Changing an antibody, round by round, against a bacterial DUF1330 domain

The target is a DUF1330 domain-containing protein from bacteria, possibly one domain of a longer chain: MKVMMQVECRDWDHWKKAYDAHAPVRVGFQQDIFVGHEAENPNNVVLIVEIPSMEAMQEFMQRPDNAKAIADSGVNVESIKVTPLAD
The binder is an antibody Fv, with a heavy chain (HC) and a light chain (LC), and it began as: VH: EVQLVQSGAEVKKPGSSVKVSCKASGYTFNLSLIHWVRQAPGQGLEWIGYISLTFGLPKYAQKFQGRVTLTSDKSTSTAYMELSSLRSEDTAVYYCARNLWFSTARIVWGQGTTVTVSS VL: DIQMTQSPSSLSASVGDRVTITCRASEHIDDSVSWYQQKPGKVPKLLIYNADNLEEGVPSRFSGSGSGTDFTLTISSLQPEDVATYYCQHDDRGLWTFGQGTRLEIK

Predicted starting complex, target first:
Amino acid sequence: MKVMMQVECRDWDHWKKAYDAHAPVRVGFQQDIFVGHEAENPNNVVLIVEIPSMEAMQEFMQRPDNAKAIADSGVNVESIKVTPLAD
Amino acid sequence: EVQLVQSGAEVKKPGSSVKVSCKASGYTFNLSLIHWVRQAPGQGLEWIGYISLTFGLPKYAQKFQGRVTLTSDKSTSTAYMELSSLRSEDTAVYYCARNLWFSTARIVWGQGTTVTVSS
Amino acid sequence: DIQMTQSPSSLSASVGDRVTITCRASEHIDDSVSWYQQKPGKVPKLLIYNADNLEEGVPSRFSGSGSGTDFTLTISSLQPEDVATYYCQHDDRGLWTFGQGTRLEIK
């Protein structure tokens, strides 16, 4: 299923480097469709990704290694929003 | 800042059900998990289950599977715990607690709801 | 199901003592272990998360350590306000298991 993720970060370039470095942990769970930001606000990250299910995302997001990667990426953790998409 | 406000104390008879509410006041995060924990008088903490405030998707401790139902209403930012077939050993303080899907830090606790089961 | 067993069940110590409370998992686990303090009539308070991370606002006399099956909470110099029951807790991707608790008193 496809989901949109919206994330505030302190710096897009720093976040993108951290996101790319964390890619091996996401193998088998998530496939990136779009990775970018709002045109007028580069620190408002937008992801569109393919995942197996919301249950799988709930389990993945609670992994300790994922929490560490999020903290190191410069994300405002309270800003993270996940929205299921339909076509 | 987030605060969790729980419904008031309940006195119930054996065999009945109780439904406790937990409202997140202030600003509510999309990825909030609401955990339920109870503590019988003089006893330790016992985990009941959790639910996503936005998506539902409840998980239950094995001991409570079949007797507890967790629900959520994202429009009011409220989680509910319903425990059925009450017995005297269900007498406890019932807490809700919130964390985020990716964090075990900065947990917020509700004030607790006393449920007394007596004839 | 993973079980968390605390030891001792209760202890008595003097102000200034180094206090150690242990928590043993029934099998090898990750480091998603937290420690809580609970005073009578109060809600639990998080002290330590992920085995050794000090929660913001918690005094530096508290520390956590351990891995695998054996986890430890240490109070380097016991203060009168540290009288409480202490709980360890494992978080298995959202599934919580509490230890049975350790009651700490001042002599």

Residues are numbered straight along each chain as shown, not by an antibody scheme. The site on the target is a greasy surface with a polar rim. Helical residues Met54, Met57, Met61, Ala67, Ile70 and Val77 supply much of the grease, and Ile80, Val82 and Pro84 extend it. Around them sit Gln58, Gln62, the acidic Glu55, Glu59 and Glu78, and the basic Lys81. In the starting model, HC CDR1 and CDR2 lay along Glu78 to Pro84 and the Met54 to Gln62 helix, HC CDR3 filled the middle, and LC CDR3 touched Gln62.

Each round was compared with the incumbent, the best design so far, and replaced it only if it came out ahead. The structures are computer models, and the outcomes are computational too: every increase, decrease or neutral effect reported here is a computed estimate, not a measurement.

Round 1 made one change, D91Y in LC CDR3. It was expected to be a stronger binder and became the incumbent. Asp91 had no steady contact with the target, and Tyr91 only grazed Pro64. Nearby, HC Ser52 gained a hydrogen bond to Gln58 and LC Arg93 came to rest against Glu59, but the contacts don't clearly explain the gain.

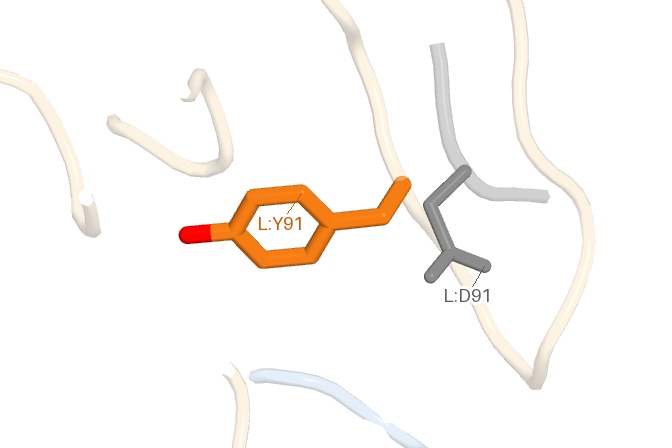
Close-up of LC D91Y, with the old side chain gray and the new one orange; the target would be blue, but none of its residues is close enough to be drawn. Only one of the repeated predictions is pictured each time, with dashes for its possible hydrogen bonds; the text goes by what most predictions agree on, which may be fewer bonds.

Round 2 paired F55L in HC CDR2 with F102L in HC CDR3. The pair was expected to be a much weaker binder, so the incumbent stayed. Phe55 had covered Met54, Val82 and Pro84; Leu55 kept Met54, gained Gln58 and lost the other two. Leu102 held Met61, Ile70 and Ile80 but let go of Val77. Leucine is smaller than phenylalanine and has no ring, which may be why greasy surface was given up. The round can't say which change did more harm.

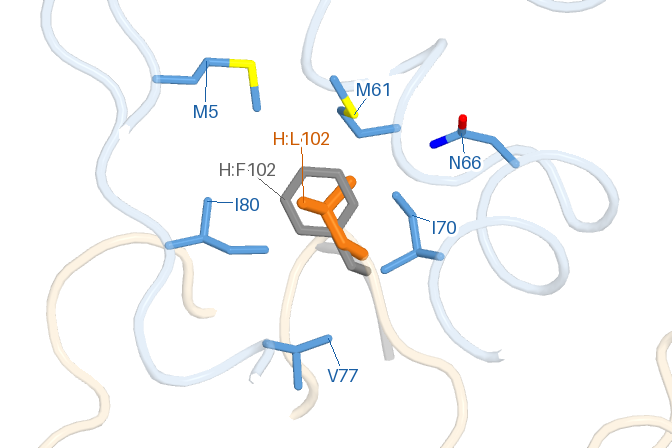
Close-up of HC F102L, with target residues Met61, Ile70, Val77 and Ile80 among those drawn.

Round 3 tried A105S in HC CDR3. It was expected to make next to no difference, and it was not carried forward. Neither Ala105 nor Ser105 had a steady contact with the target, which fits a flat result.

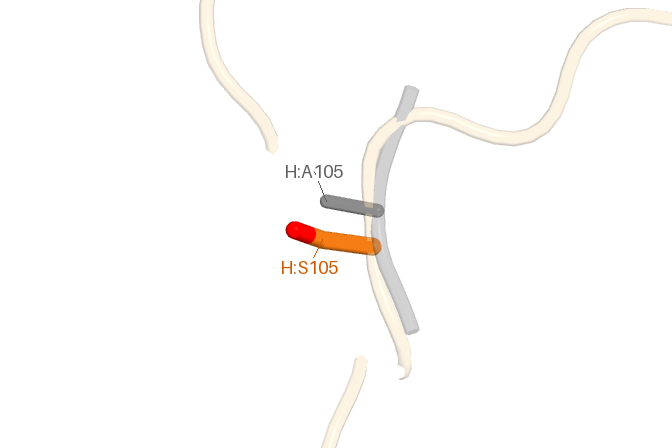
Close-up of HC A105S, with no target residue close enough to be drawn.

Round 4 tried R106K, also in HC CDR3. It too was expected to be roughly neutral, and the incumbent stayed. Arg106 had formed a salt bridge with Glu78, while Lys106, though it kept the positive charge, only brushed against that residue. The salt bridge was probably not worth much here.

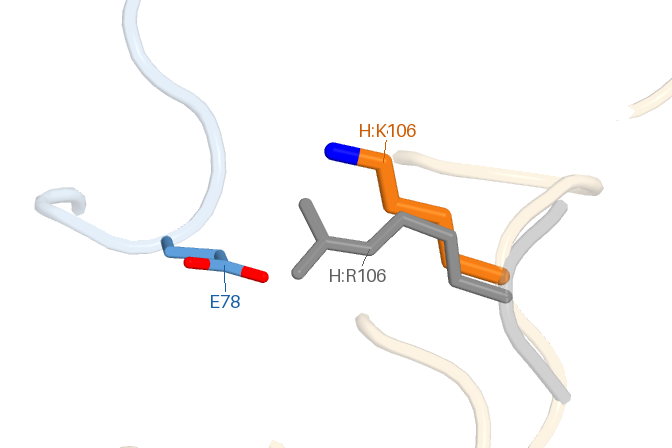
Close-up of HC R106K, with target residue Glu78 drawn.

Round 5 combined F29S in HC CDR1 with V33L in LC CDR1. Together they were expected to help, and both were carried forward. Phe29 had rested on Glu78. Ser29 stayed against Glu78, bonded to it through its own main chain, and used its side chain to hydrogen-bond to the main chain of Ile80. Neighboring Thr28 also gained hydrogen bonds to Glu78. A small polar residue plausibly suits this polar edge better than a greasy ring. LC position 33 had no steady contact before or after, though its share of the gain wasn't tested separately.

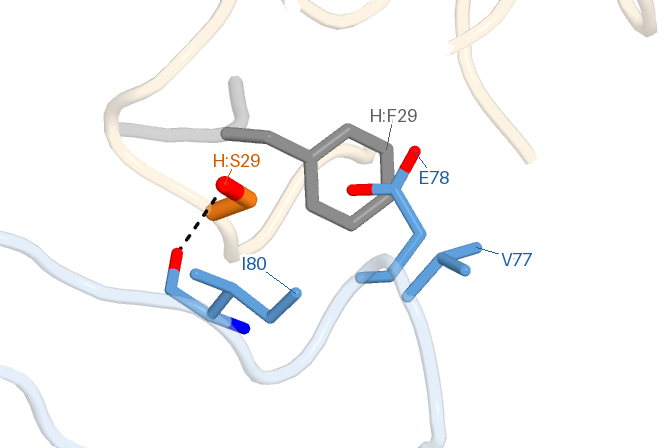
Close-up of HC F29S, with target residues Val77, Glu78 and Ile80 drawn.

Round 6 changed three residues: S29N in HC CDR1, R106M in HC CDR3 and R93S in LC CDR3. The set was expected to be a weaker binder and was dropped. Asn29 kept its hold on Glu78 but lost the bond to Ile80. Arg106 had only skimmed Val77, and Met106 had no steady contact. LC Arg93 had paired with Glu59, and the uncharged Ser93 could not replace that salt bridge, a likely part of the loss, though the three changes were never separated.

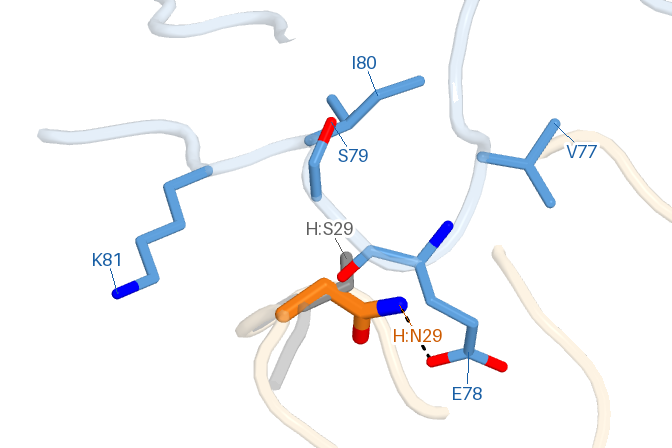
Close-up of HC S29N, with target residues Val77, Glu78, Ser79, Ile80 and Lys81 drawn.

Round 7 paired Y50F in HC CDR2 with R106S in HC CDR3. The result was expected to be about level with the incumbent, which stayed. Tyr50 had hydrogen-bonded to Gln58; Phe50, lacking the hydroxyl, merely grazed Gln58 and Gln62. Ser106 touched nothing steadily. HC Lys59 picked up a salt bridge with Glu59 as LC Arg93 lost its own, so gains and losses may have offset each other.

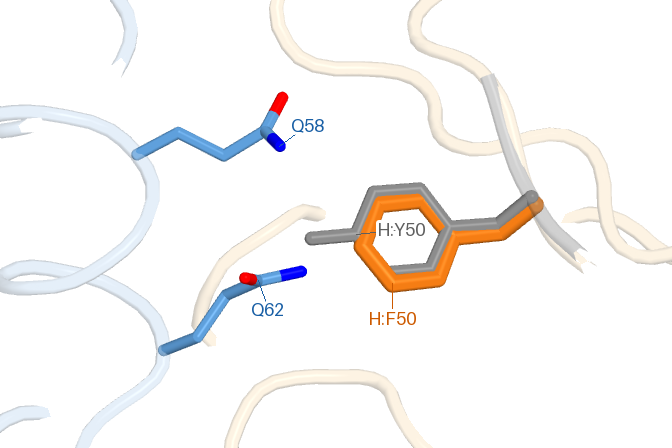
Close-up of HC Y50F, with target residues Gln58 and Gln62 drawn.

Round 8 brought L57F in HC CDR2, T104V in HC CDR3 and Y91E in LC CDR3. The trio was expected to be a stronger binder, and all three were carried forward. Leu57 had covered Met54, Glu55 and Gln58; Phe57 kept the first two and released Gln58. Positions HC 104 and LC 91 had no steady contact either way. Some contacts elsewhere were lost, including the LC Arg93 salt bridge with Glu59, so the contacts don't account for the improvement, and no one change can claim it.

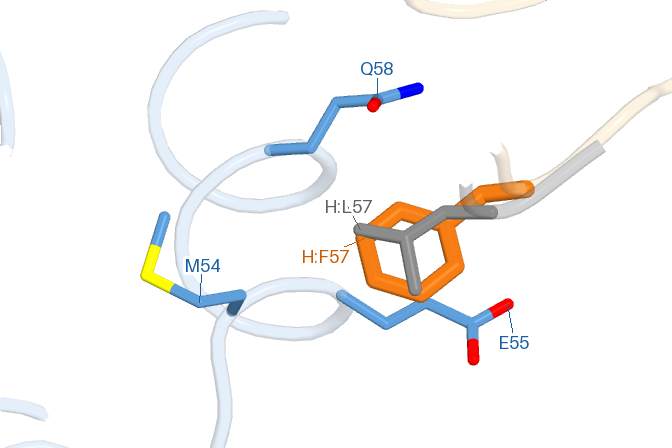
Close-up of HC L57F, with target residues Met54, Glu55 and Gln58 drawn.

Round 9 tested R98Y in HC CDR3 alone. It was expected to hurt, and the incumbent stayed. Arg98 had made a salt bridge with Glu78, while Tyr98 had no steady contact with the target. Tyrosine carries no positive charge to offer that glutamate, which probably explains the loss.

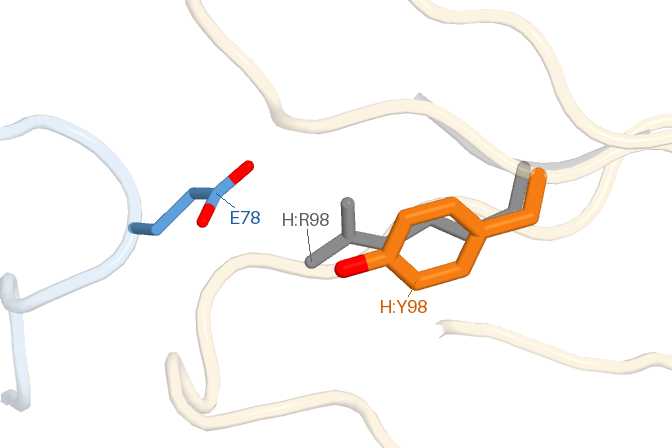
Close-up of HC R98Y, with target residue Glu78 drawn.

Round 10 tested F55D in HC CDR2 alone. It was expected to be a far weaker binder and was rejected. Phe55 had covered Met54 and Pro84; Asp55 only skimmed Met54, and neighboring Phe57 lost its contacts with Met54 and Glu55. A small, charged side chain is likely a poor match for this greasy patch.

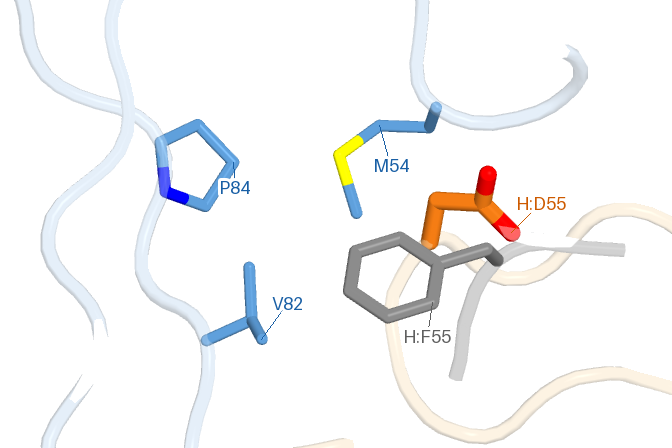
Close-up of HC F55D, with target residues Met54, Val82 and Pro84 drawn.

Round 11 joined L31K in HC CDR1, F102Y in HC CDR3 and R93S in LC CDR3. The combination was expected to hurt badly, and none of it was kept. Leu31 had sat among Met61, Ile80 and Val82; Lys31 moved to Glu78 and Ile80. Phe102 had filled the pocket of Met61, Ala67, Ile70, Val77 and Ile80, whereas Tyr102 kept only Val77 from that group and bonded to Glu78. LC Ser93 still reached Gln62. The whole binder also shifted in the model. Putting polar groups where greasy ones had been may be the root of it, but the blame can't be divided.

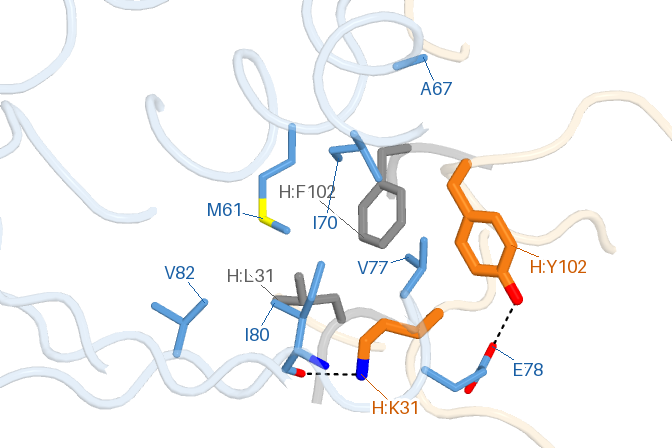
Close-up of HC F102Y and L31K, with target residues including Met61, Ile70, Val77, Glu78 and Ile80 drawn.

Round 12 paired S29N in HC CDR1 with F57L in HC CDR2. It was expected to be a much weaker binder, and the incumbent stayed. Asn29 kept its place on Glu78 and even added hydrogen bonds there, but lost the one to Ile80. Leu57 held Met54 and swapped Glu55 for Gln58. These modest shifts don't explain so large a drop.

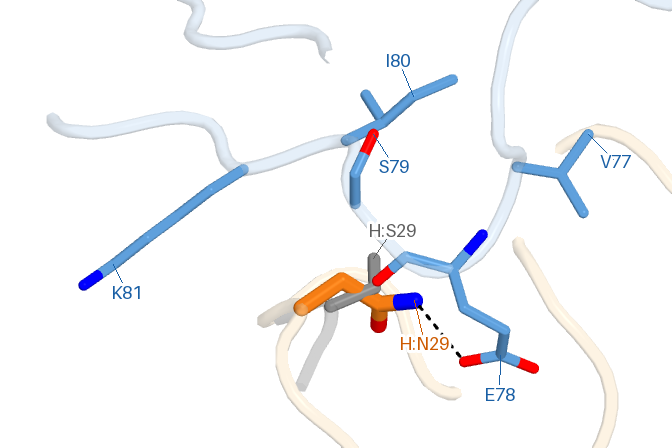
Close-up of HC S29N, with target residues Val77, Glu78, Ser79, Ile80 and Lys81 drawn.

Round 13 changed L33A in HC CDR1, T54D in HC CDR2 and I107V in HC CDR3. The set was expected to leave binding about where it was, and it was not adopted. Leu33 had only grazed Gln58 and Gln62, Ala33 reached neither, and the other two positions had no steady contact before or after. Little contact was at stake, which fits the tie.

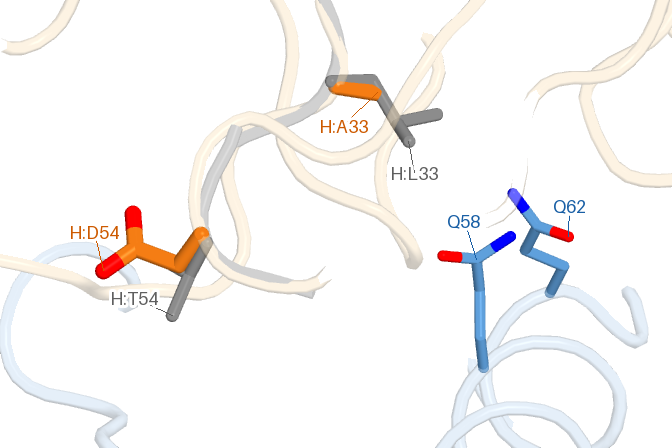
Close-up of HC L33A and T54D, with target residues Gln58 and Gln62 drawn.

Round 14 returned to HC CDR2 with F55S alone. It was expected to be a far weaker binder, so Phe55 stayed. Ser55 still touched Met54 and gained a hydrogen bond to Gln58, but it lost Pro84, and Phe57 came away from Met54. The new bond probably could not make up for the missing greasy bulk.

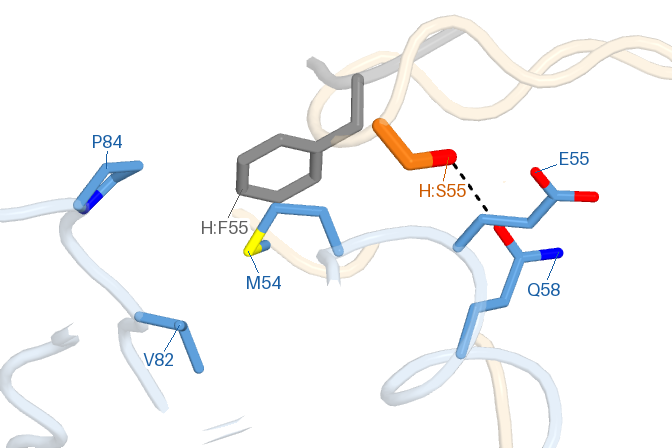
Close-up of HC F55S, with target residues Met54, Glu55, Gln58, Val82 and Pro84 drawn.

Round 15 put a different residue at the same place, F55Y. It was expected to perform about as well as the incumbent, which was kept. Tyr55 stayed on Met54 and Pro84, and its side chain added a hydrogen bond to the main chain of Val82. Keeping the aromatic ring seems to be what preserved the fit.

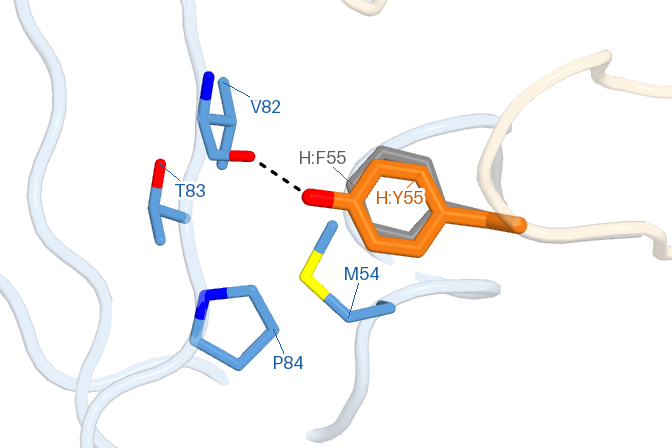
Close-up of HC F55Y, with target residues Met54, Val82, Thr83 and Pro84 drawn.

Round 16 combined G56L in HC CDR2 with R98Y and W101Y in HC CDR3. The trio was expected to be a far weaker binder and was dropped. Tyr98 again lost the salt bridge with Glu78. Trp101 had spread over Met57, Gln58 and Met61, while the smaller Tyr101 touched only Gln62. Gly56 had just brushed Gln58, and Leu56 made no steady contact. Losing both the charge pair and the tryptophan's coverage likely mattered, in unknown shares.

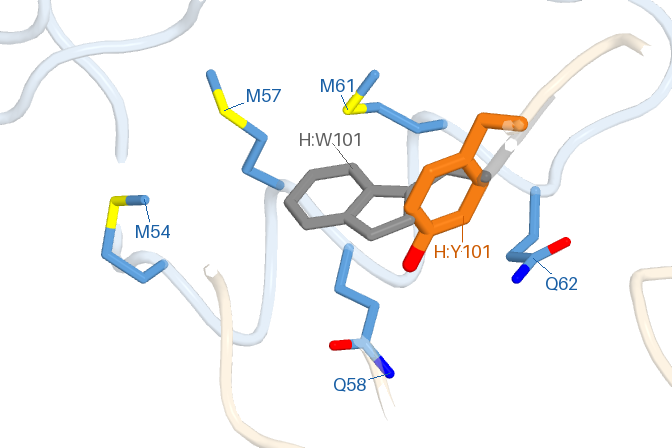
Close-up of HC W101Y, with target residues Met54, Met57, Gln58, Met61 and Gln62 drawn.

Round 17 tested S29R in HC CDR1 alone. It was expected to hurt badly, and Ser29 was retained. Ser29 had held Glu78 and the main chain of Ile80; Arg29 lost both and lay against Lys81 instead. Two positive side chains tend to repel each other, a probable reason for the drop. Thr28 and Asn30 also lost hydrogen bonds to the target.

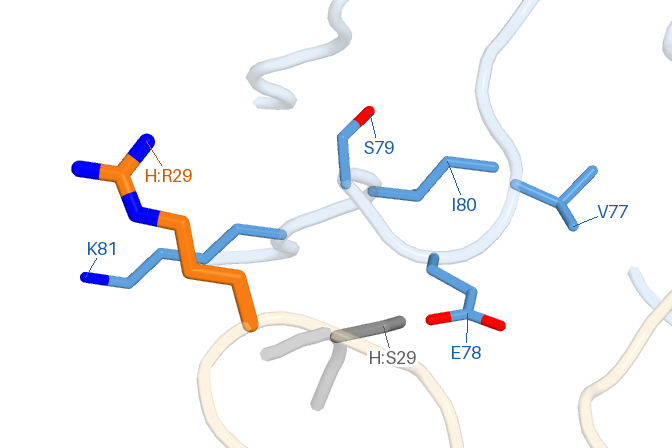
Close-up of HC S29R, with target residues Val77, Glu78, Ser79, Ile80 and Lys81 drawn.

The best design overall was therefore the one from round 8, which carries F29S, L57F and T104V in HC, plus V33L and D91E (by way of Tyr) in LC. It is expected to be a much stronger binder than the start, and its modelled interface is a confident one: VH: EVQLVQSGAEVKKPGSSVKVSCKASGYTSNLSLIHWVRQAPGQGLEWIGYISLTFGFPKYAQKFQGRVTLTSDKSTSTAYMELSSLRSEDTAVYYCARNLWFSVARIVWGQGTTVTVSS VL: DIQMTQSPSSLSASVGDRVTITCRASEHIDDSLSWYQQKPGKVPKLLIYNADNLEEGVPSRFSGSGSGTDFTLTISSLQPEDVATYYCQHEDRGLWTFGQGTRLEIK

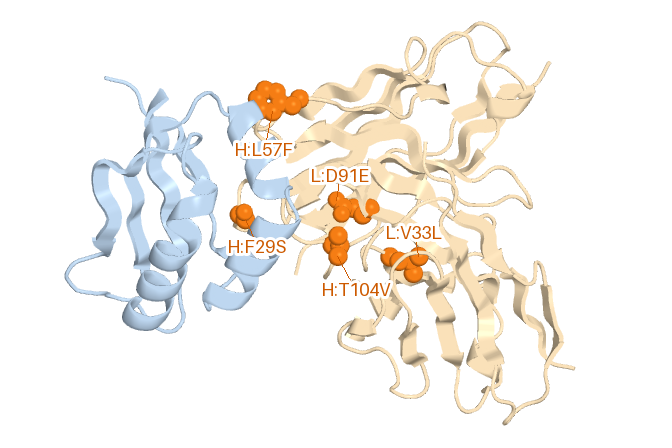
The whole final complex, with the target pale blue, the binder pale orange and the side chains that differ from the start shown as orange spheres.

What the predictions favor on this target is a heavy chain that covers the grease with aromatic side chains and meets the polar edge with small or well-placed charged ones. HC 55 is the clearest case. Phe and Tyr came out level over Met54 and Pro84, while Asp and Ser, each tested alone, were far worse; Leu also fared badly, though alongside F102L. At HC 102, Phe suits the pocket formed by Met61, Ala67, Ile70, Val77 and Ile80, and Trp at HC 101 suits Met57, Gln58 and Met61. Replacements at both were expected to hurt, but only ever in company. The same doubt covers greasy Leu31, and Phe57, which was in the set that helped and was missing from one that failed.

At the edge, HC 29 favors a small polar Ser beside Glu78 and Ile80. Arg there is best avoided, and Asn did poorly in two mixed sets. HC Arg98 is worth keeping for its charge pairing with Glu78. LC Arg93 may be too, since both sets that removed it were expected to lose, though neither isolated it.

Other places look forgiving: HC 105 accepted Ser, HC 106 accepted Lys, and the sets changing HC 50 or HC 33 came out level. LC 91 is a reminder of the limits here, because changes there were in two winning rounds without any steady contact to explain them. The main things to avoid are polar or charged replacements on the greasy patch, and positive charge near Lys81.